Residue replacements in a minibinder against a bis(5'-nucleosyl)-tetraphosphatase

The target is the asymmetrical bis(5'-nucleosyl)-tetraphosphatase from the Patescibacteria group.

Target sequence: MPVKKAAGIVVFHRGPGNKIEYLLLKHNQRYWNFPKGGIEKGEREVEAAKREVFEEAGIKDIDIKNGFREREKYFYKASRKYSEEFLDGKIVVKLVVFFLGEAKTKDVKISHEHEGYEWLDFKGSFERFGRNRFHNKSQAILKKADDFIFHRKRAVI

Starting binder sequence: QPLYPRTAEAERALNRFARFVAESWAQGESVYYKPDEGAPGREVTPEQFYAWYRSLRRVDEDHYVDAAGNLYRMDGDDIIFVRAN

Predicted structure:
């Protein structure tokens, strides 16, 4: 069973009046994600996360917040449309670690792999991730990030 | 009793997958299934996963079918989705 490892950053900007906005990248008309990508050989998680944010969004200076490290674990069926041919049909498990980082700028230069980007407040970001009736890990990670920024205790349901 | 019992190889692959997802549930973390790498994920509960795990029936040398009729091929440590029902 192939295991793929990736790292990303929940990137936020703090504006006037303590207004917090999150960077979301549009992969295609259907998918919005945080910036993330594969960890390269010999690369630490945080190095990979910073590199991916720069490659995907053009943001170089990110202040990584100490004490935030959240995991997303999922599995998927690989296809040649999105994966290497030798993976086609295989169940792949993916581990994504997310850091939290403050950007000093909202200036974004998206890569060719993305259709666009948007800065959204918590409500807008949460709704963008959860247009379906089921929850996903992106909404949970976003909530943990927002609670962390505002020093709130984690909600327990 | 099943006509084709699971092979030891398939049991190892399935148990490795189960152990991988169960580690997250033991830590109070959710696990997600994505129909493809770019899709929004759907949470998989332990009940859903183990129902699927228990439902897998061997139908030939290396092929398995789940309760929904989806076809899989077991190849070493790999679980290969062949087709939907």
């Amino acid at each position: 069973m192939p295991v793929k490892k990736a790292a990303g950053i929940v990137v936020f900007h703090r504006g006037p009046g303590n207004k917090i906005e999150y960077l979301l990248l549009k992969h295609n008309q259907r998918y919005w994600n945080f910036p993330k990508g594969g960890i390269e050989k010999g690369e630490r998680e945080v190095e990979a996360a910073k590199r991916e944010v720069f490659e995907e969004a053009g943001i170089k200076d990110i202040d990584i917040k100490n004490g935030f490290r959240e995991r997303e674990k999922y599995f998927y069926k690989a296809s040649r449309k999105y994966s290497e041919e030798f993976l086609d049909g295989k169940i792949v498990v993916k581990l994504v670690v997310f850091f939290l980082g403050e950007a000093k700028t909202k200036d974004v230069k998206i890569s060719h792999e993305h259709e666009g980007y948007e800065w959204l407040d918590f409500k807008g970001s949460f709704e963008r991730f959860g247009r379906n009736r089921f929850h996903n890990k992106s909404q949970a990670i976003l909530k943990k990030a927002d609670d962390f920024i505002f020093h709130r205790k984690r909600a327990v349901i | 009793q099943p006509l084709y019992p699971r092979t030891a190889e398939a049991e190892r692959a399935l148990n490795r997958f189960a152990r991988f997802v169960a580690e997250s549930w033991a830590q109070g973390e959710s696990v997600y299934y994505k129909p493809d790498e770019g899709a929004p994920g759907r949470e998989v509960t332990p009940e859903q996963f183990y129902a699927w795990y228990r439902s897998l029936r061997r139908v030939d040398e290396d092929h398995y079918v789940d309760a929904a009729g989806n076809l899989y091929r077991m190849d070493g440590d790999d679980i290969i989705f062949v087709r939907a029902n």

Every structure and outcome here comes from computational prediction, and none from a laboratory measurement.

1. S30T, G41A and R42I together are predicted to be neutral against the incumbent, the best design so far, which here is the starting binder. All three sit in binder loops. Ala41 gains contact with target His135, but Ile42 loses the arginine's contact with target Phe134, and Thr30 finds no steady partner. The gains and losses may cancel, and the incumbent stays.

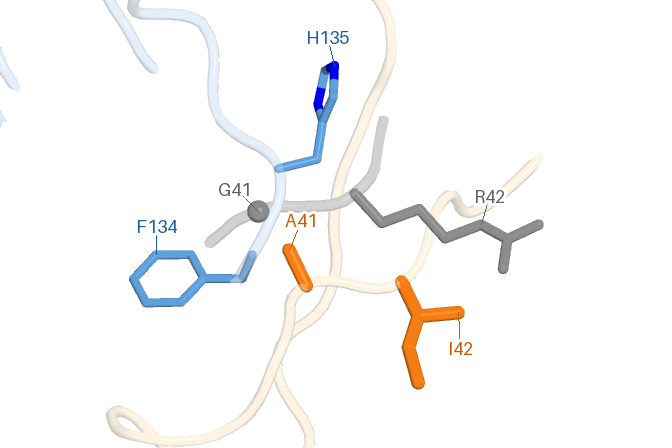
G41A and R42I near target Phe134 and His135, with old side chains gray, new ones orange and target residues blue. The close-ups each come from a single predicted structure, whose polar contacts are dashed; some don't hold up in repeat predictions, and the text doesn't count them.

2. E29D, Y32A and E43R leave predicted binding about the same and are not kept. The shorter acid at loop position 29 switches its salt bridge from target Arg71 to Lys137. In the binder's first strand, Ala32 keeps a backbone hydrogen bond to target Phe75 but gives up the tyrosine's other contacts, suggesting that the ring is dispensable here. Arg43 makes no steady contact.

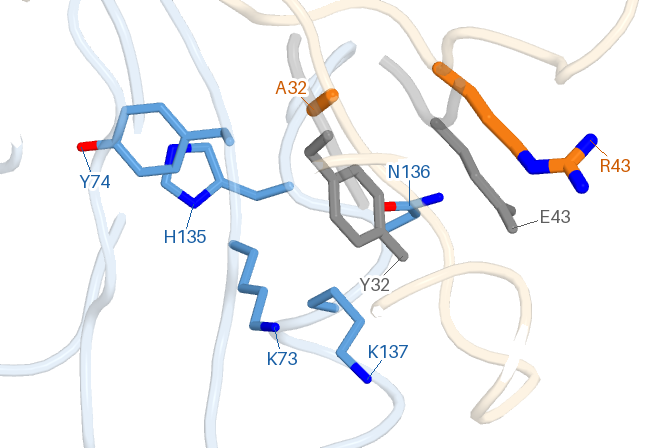
Y32A and E43R, with target Lys73, His135 and Lys137.

3. Y33I, D78E and I80A are predicted to impair binding severely and are discarded. No reliable complex emerges. In the incumbent, Tyr33 rests against target Phe75 and Tyr76, while in the fourth strand Asp78 pairs with target Lys90 and Ile80 lies against Gly89 and Lys90. Two contact patches change at once, so no single replacement can be blamed.

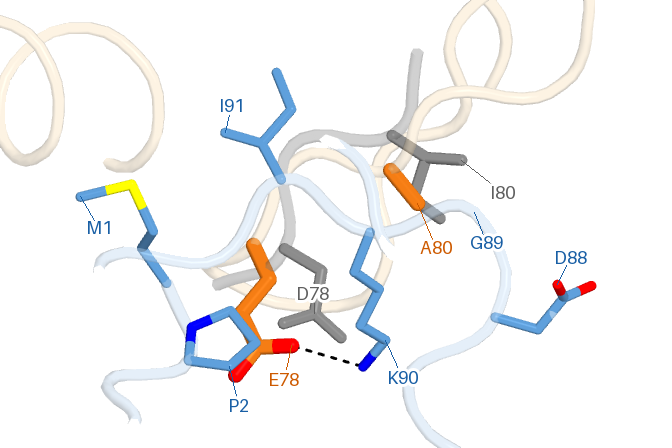
D78E and I80A, with target Met1, Gly89 and Lys90.

4. R16M, F17Q and F20I are computed to be highly unfavorable, leaving the binding mode unresolved and the incumbent in place. In the binder's first helix, Arg16 only grazes the target, but Phe17 covers target Met1, Phe75, Ile91 and Val93, with Phe20 alongside. Polar glutamine plausibly suits this hydrophobic patch poorly, though its effect is not isolated.

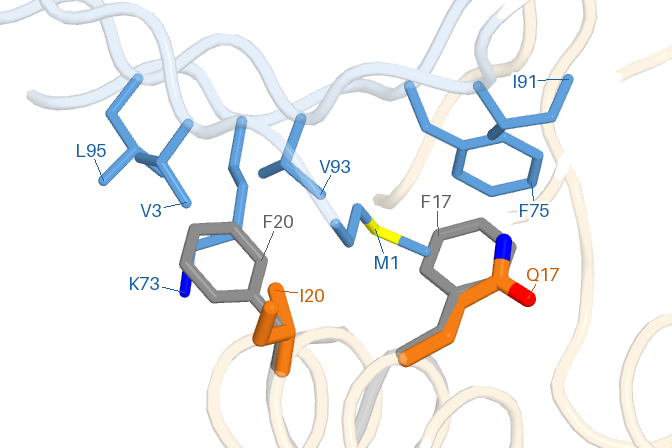
F17Q and F20I, with target Met1, Phe75, Ile91 and Val93.

5. P40D is predicted to be neutral and is not adopted. The loop proline rests on target Tyr31, whereas the aspartate only brushes target Asn132. The proline's contact appears to be worth little, and the new charge finds no partner.

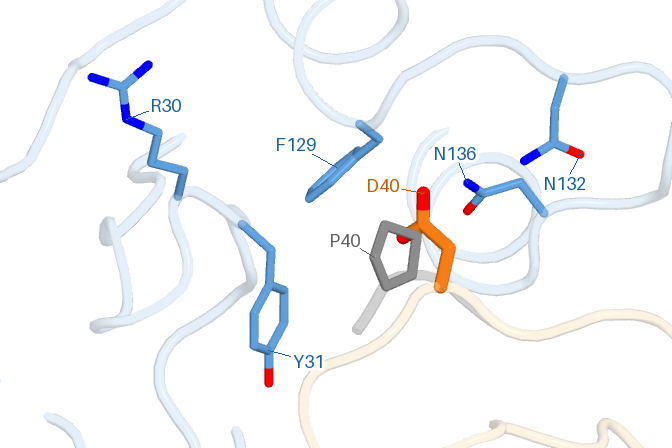
P40D, with target Tyr31 and Asn132.

6. For F20A, D78E and I80V, the predicted effect is strongly negative, and the variant is dropped. The model cannot place it with confidence. Alanine removes a ring that touches target Met1, Val3, Lys73, Val93 and Leu95, and valine trims position 80. Glutamate keeps the charge at 78 but lengthens the side chain, which might disturb its hydrogen bond to the backbone of target Met1.

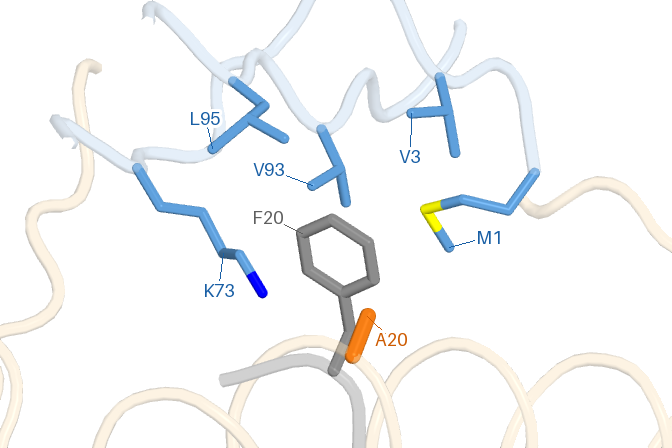
F20A, with target Met1, Val3, Lys73, Val93 and Leu95.

7. F20R, E23K and D78Q are predicted to be highly deleterious, so the incumbent stands. Again there is no dependable complex to inspect. Binder Glu23 had formed salt bridges with target Arg71 and Lys73, and Asp78 with target Lys90. Removing both acids and adding two positive charges probably works against this basic surface.

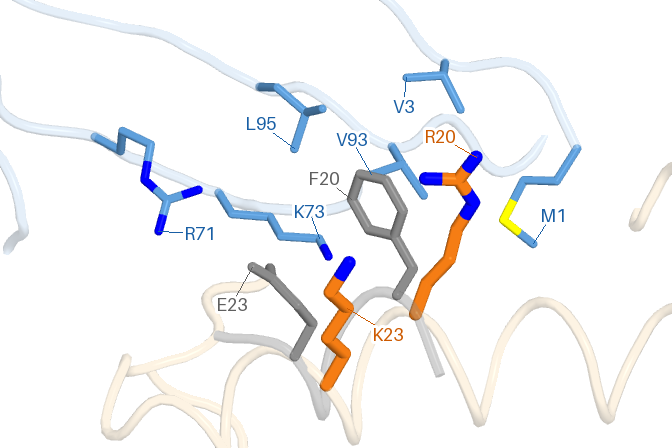
F20R and E23K, with target Arg71, Lys73 and Val93.

8. I79M is predicted to impair binding and is rejected. Methionine keeps both the backbone pairing and the side-chain contact with target Ile91. Nearby, however, binder Phe17 loses Ile91, and binder Phe20 and Asp78 lose contacts with target Met1. The β-branched isoleucine may hold this cluster together better than a flexible side chain does.

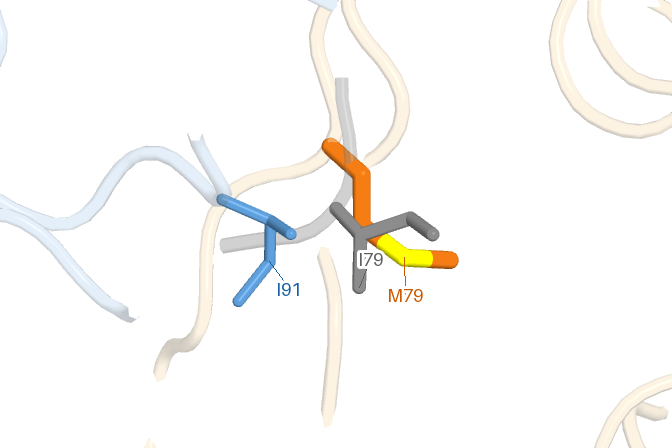
I79M beside target Ile91.

9. I80V makes little predicted difference and is not carried forward. Valine still touches target Gly89 but no longer reaches Lys90. Since this trimming is tolerated alone, it is unlikely to be the sole cause of the loss in variant 6.

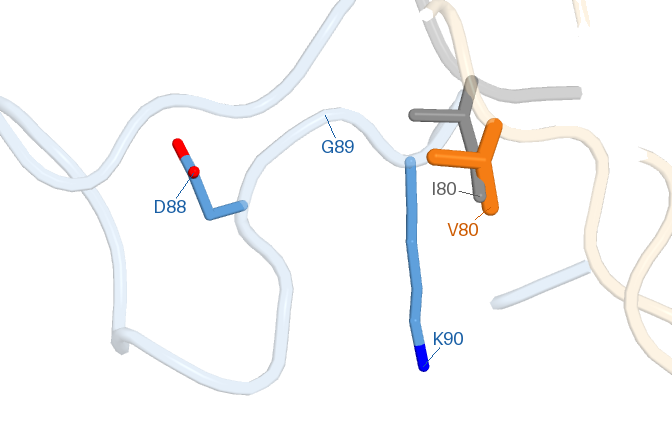
I80V, with target Gly89 and Lys90.

10. Y33D is predicted to be neutral, leaving the incumbent unchanged. Aspartate stays against target Phe75 and loses Tyr76, which instead gains a hydrogen bond with binder Glu37. This strand position evidently can do without an aromatic ring.

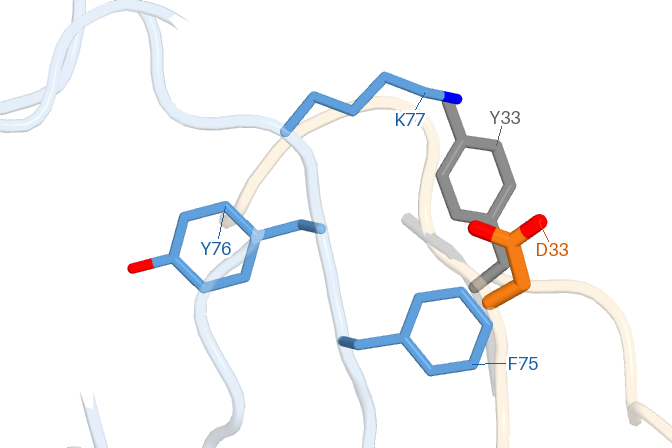
Y33D, with target Phe75, Tyr76 and Lys77.

11. S24Q, Y32N and A39Y are computed to be unfavorable and are set aside. In the first helix, Gln24 still touches target Lys73 but lacks the serine's hydrogen bond, and Asn32 retains only the backbone bond to target Phe75. Tyr39 reaches target Gln29 and Tyr82, while both helix phenylalanines shed contacts. Variant 2 tolerated similar losses at position 32, so the missing serine bond is a suspect, though an unproven one.

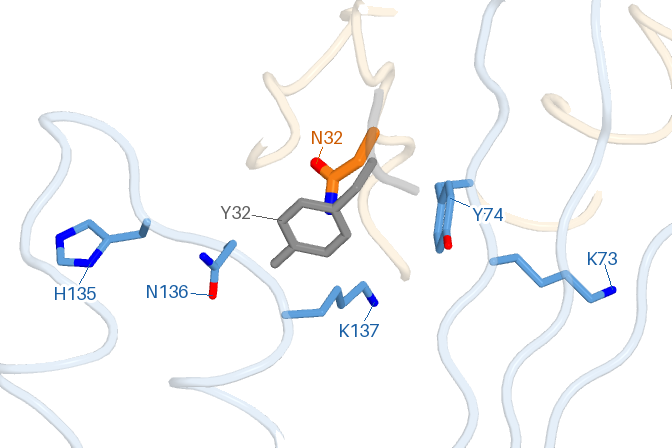
Y32N, with target Lys73, His135 and Lys137.

12. V21L is predicted to improve binding, and this variant becomes the incumbent. Valine in the first helix scarcely reaches target Phe75, whereas leucine, one carbon larger, settles against the ring. Better hydrophobic packing is the likely reason. Elsewhere, binder Glu37 gains hydrogen bonds to target Tyr74 and Tyr76, and binder Phe20 loses target Val93.

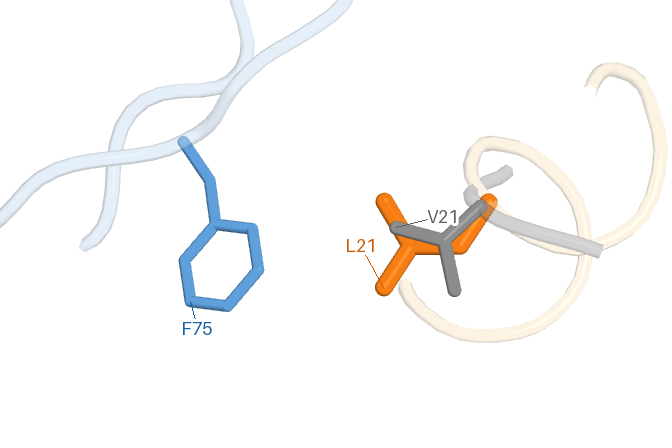
V21L beside target Phe75.

13. L3R, P40D and D77L, added to the Leu21 incumbent, have a neutral predicted effect and are not retained. Position 3 has no steady contact before or after. Asp40 gives up the proline's contact with target Asn132 and only skims Arg133. Binder Leu77 preserves the hydrogen bonding to target Met1, which uses the backbone and so needs no particular side chain.

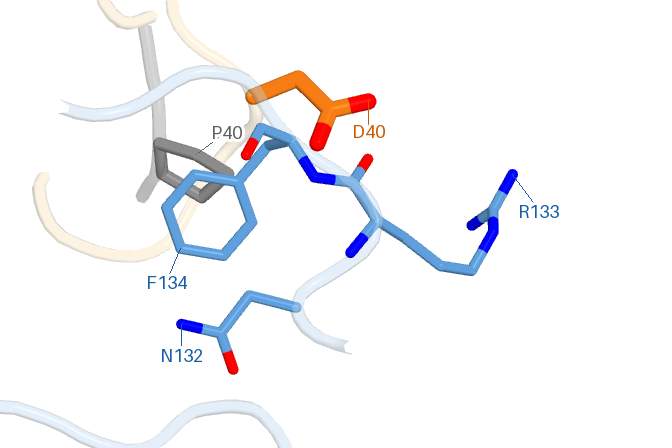
P40D, with the old binder laid onto the new pose, near target Asn132, Arg133 and Phe134.

14. Y32D, Y33S and R42M are predicted to impair binding greatly and are discarded. The variant has no well-defined position on the target. It removes side chains that contact target His135 and Lys137, the Phe75 to Lys77 stretch, and Phe134, respectively. Each position has tolerated another replacement, so the cause may be these particular residues or the loss of both strand tyrosines together.

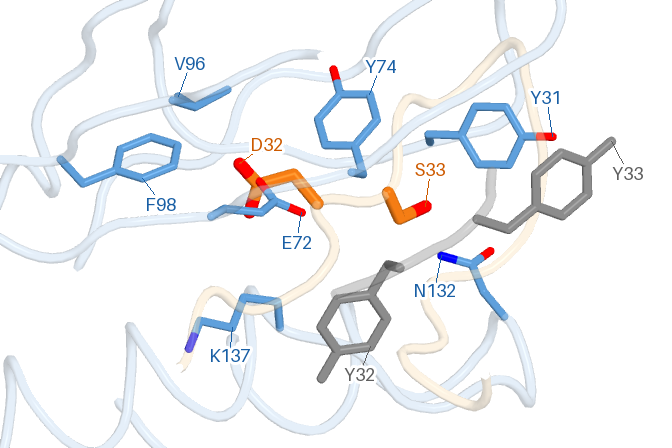
Y32D and Y33S, with the variant laid onto the earlier design's pose, near target Tyr74, Asn132 and Lys137.

15. F81M is predicted to be deleterious, and the incumbent stays. In the fourth strand, methionine keeps the contact with target Lys77 and the backbone bond to target Gly89. Binder Tyr33 loses Lys77, but other contacts are gained, so the contacts do not clearly explain the result. A flat ring may simply support the lysine's aliphatic stem better.

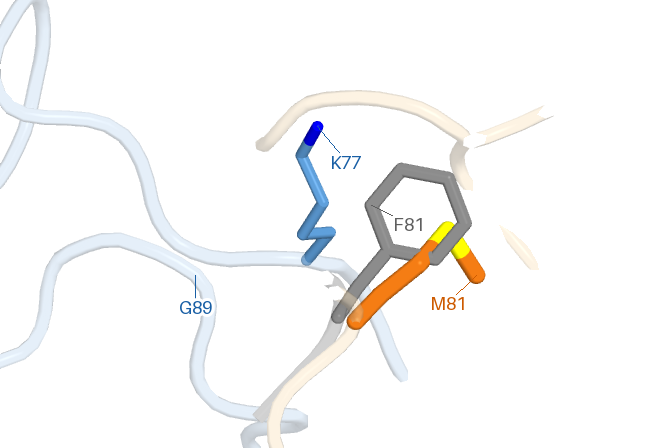
F81M, with target Lys77 and Gly89.

16. F20S, G38D and P40D are predicted to be beneficial and join Leu21 in the new incumbent. Ser20 gives up the ring's packing but keeps a hydrogen bond to target Lys73 involving the backbone. Where glycine made little contact, Asp38 hydrogen-bonds to target Asn28 and Tyr82. Asp40 now forms a salt bridge with target Lys137, hydrogen bonds with Ser138 and a backbone bond with Arg133, which also pairs with binder Asp36. Because P40D was neutral in variants 5 and 13, its new role probably depends on the accompanying replacements, although their shares cannot be separated.

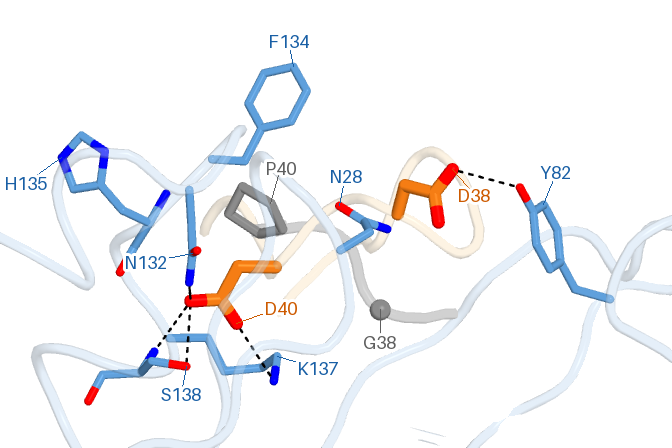
G38D and P40D, with target Asn28, Tyr82, Lys137 and Ser138.

The best design overall carries F20S, V21L, G38D and P40D. It has a confidently modelled interface and is predicted to bind far better than the starting binder.

Final binder sequence: QPLYPRTAEAERALNRFARSLAESWAQGESVYYKPDEDADGREVTPEQFYAWYRSLRRVDEDHYVDAAGNLYRMDGDDIIFVRAN

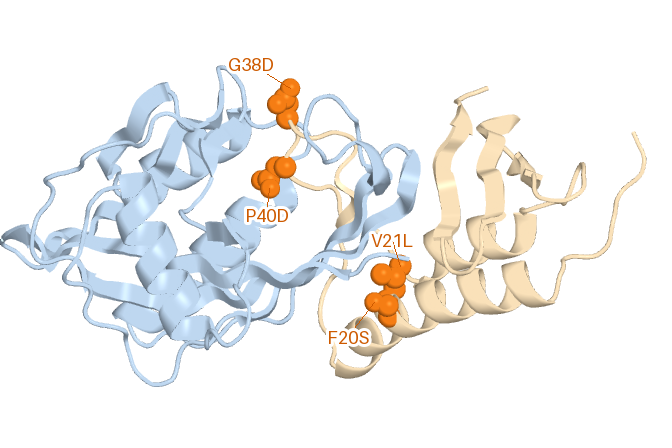
The final complex, with the target pale blue, the binder pale orange and side chains that differ from the start as orange spheres.

Against this target, the predictions favor a hydrophobic core held between two strand pairings. Binder Phe17, Leu21 and Ile79 cover the patch formed by target Met1, Phe75, Ile91 and Val93, with leucine preferred to valine at 21. Binder positions 32 and 34 pair through their backbones with target Lys73 and Phe75, and positions 79 and 81 with target Ile91 and Gly89. Isoleucine at 79 and phenylalanine at 81 each do better than methionine, even with that pairing intact.

Around the core, the models favor acidic and small polar side chains: binder Glu23 and Ser24 at target Lys73, Glu29 at Arg71, and Asp78 at Lys90. Every variant that changes Asp78 fares very poorly, although it is never changed alone. In the loop, the favored arrangement has binder Asp36, Asp38 and Asp40 engaging target Arg133, Asn28, Tyr82, Lys137 and Ser138, with aspartate at 40 insufficient by itself. Position 20 can do without its ring in this setting, and either strand tyrosine can be spared. The predictions argue against combinations that remove both tyrosines, make position 17 polar, or bring positive charge toward target Arg71 and Lys73.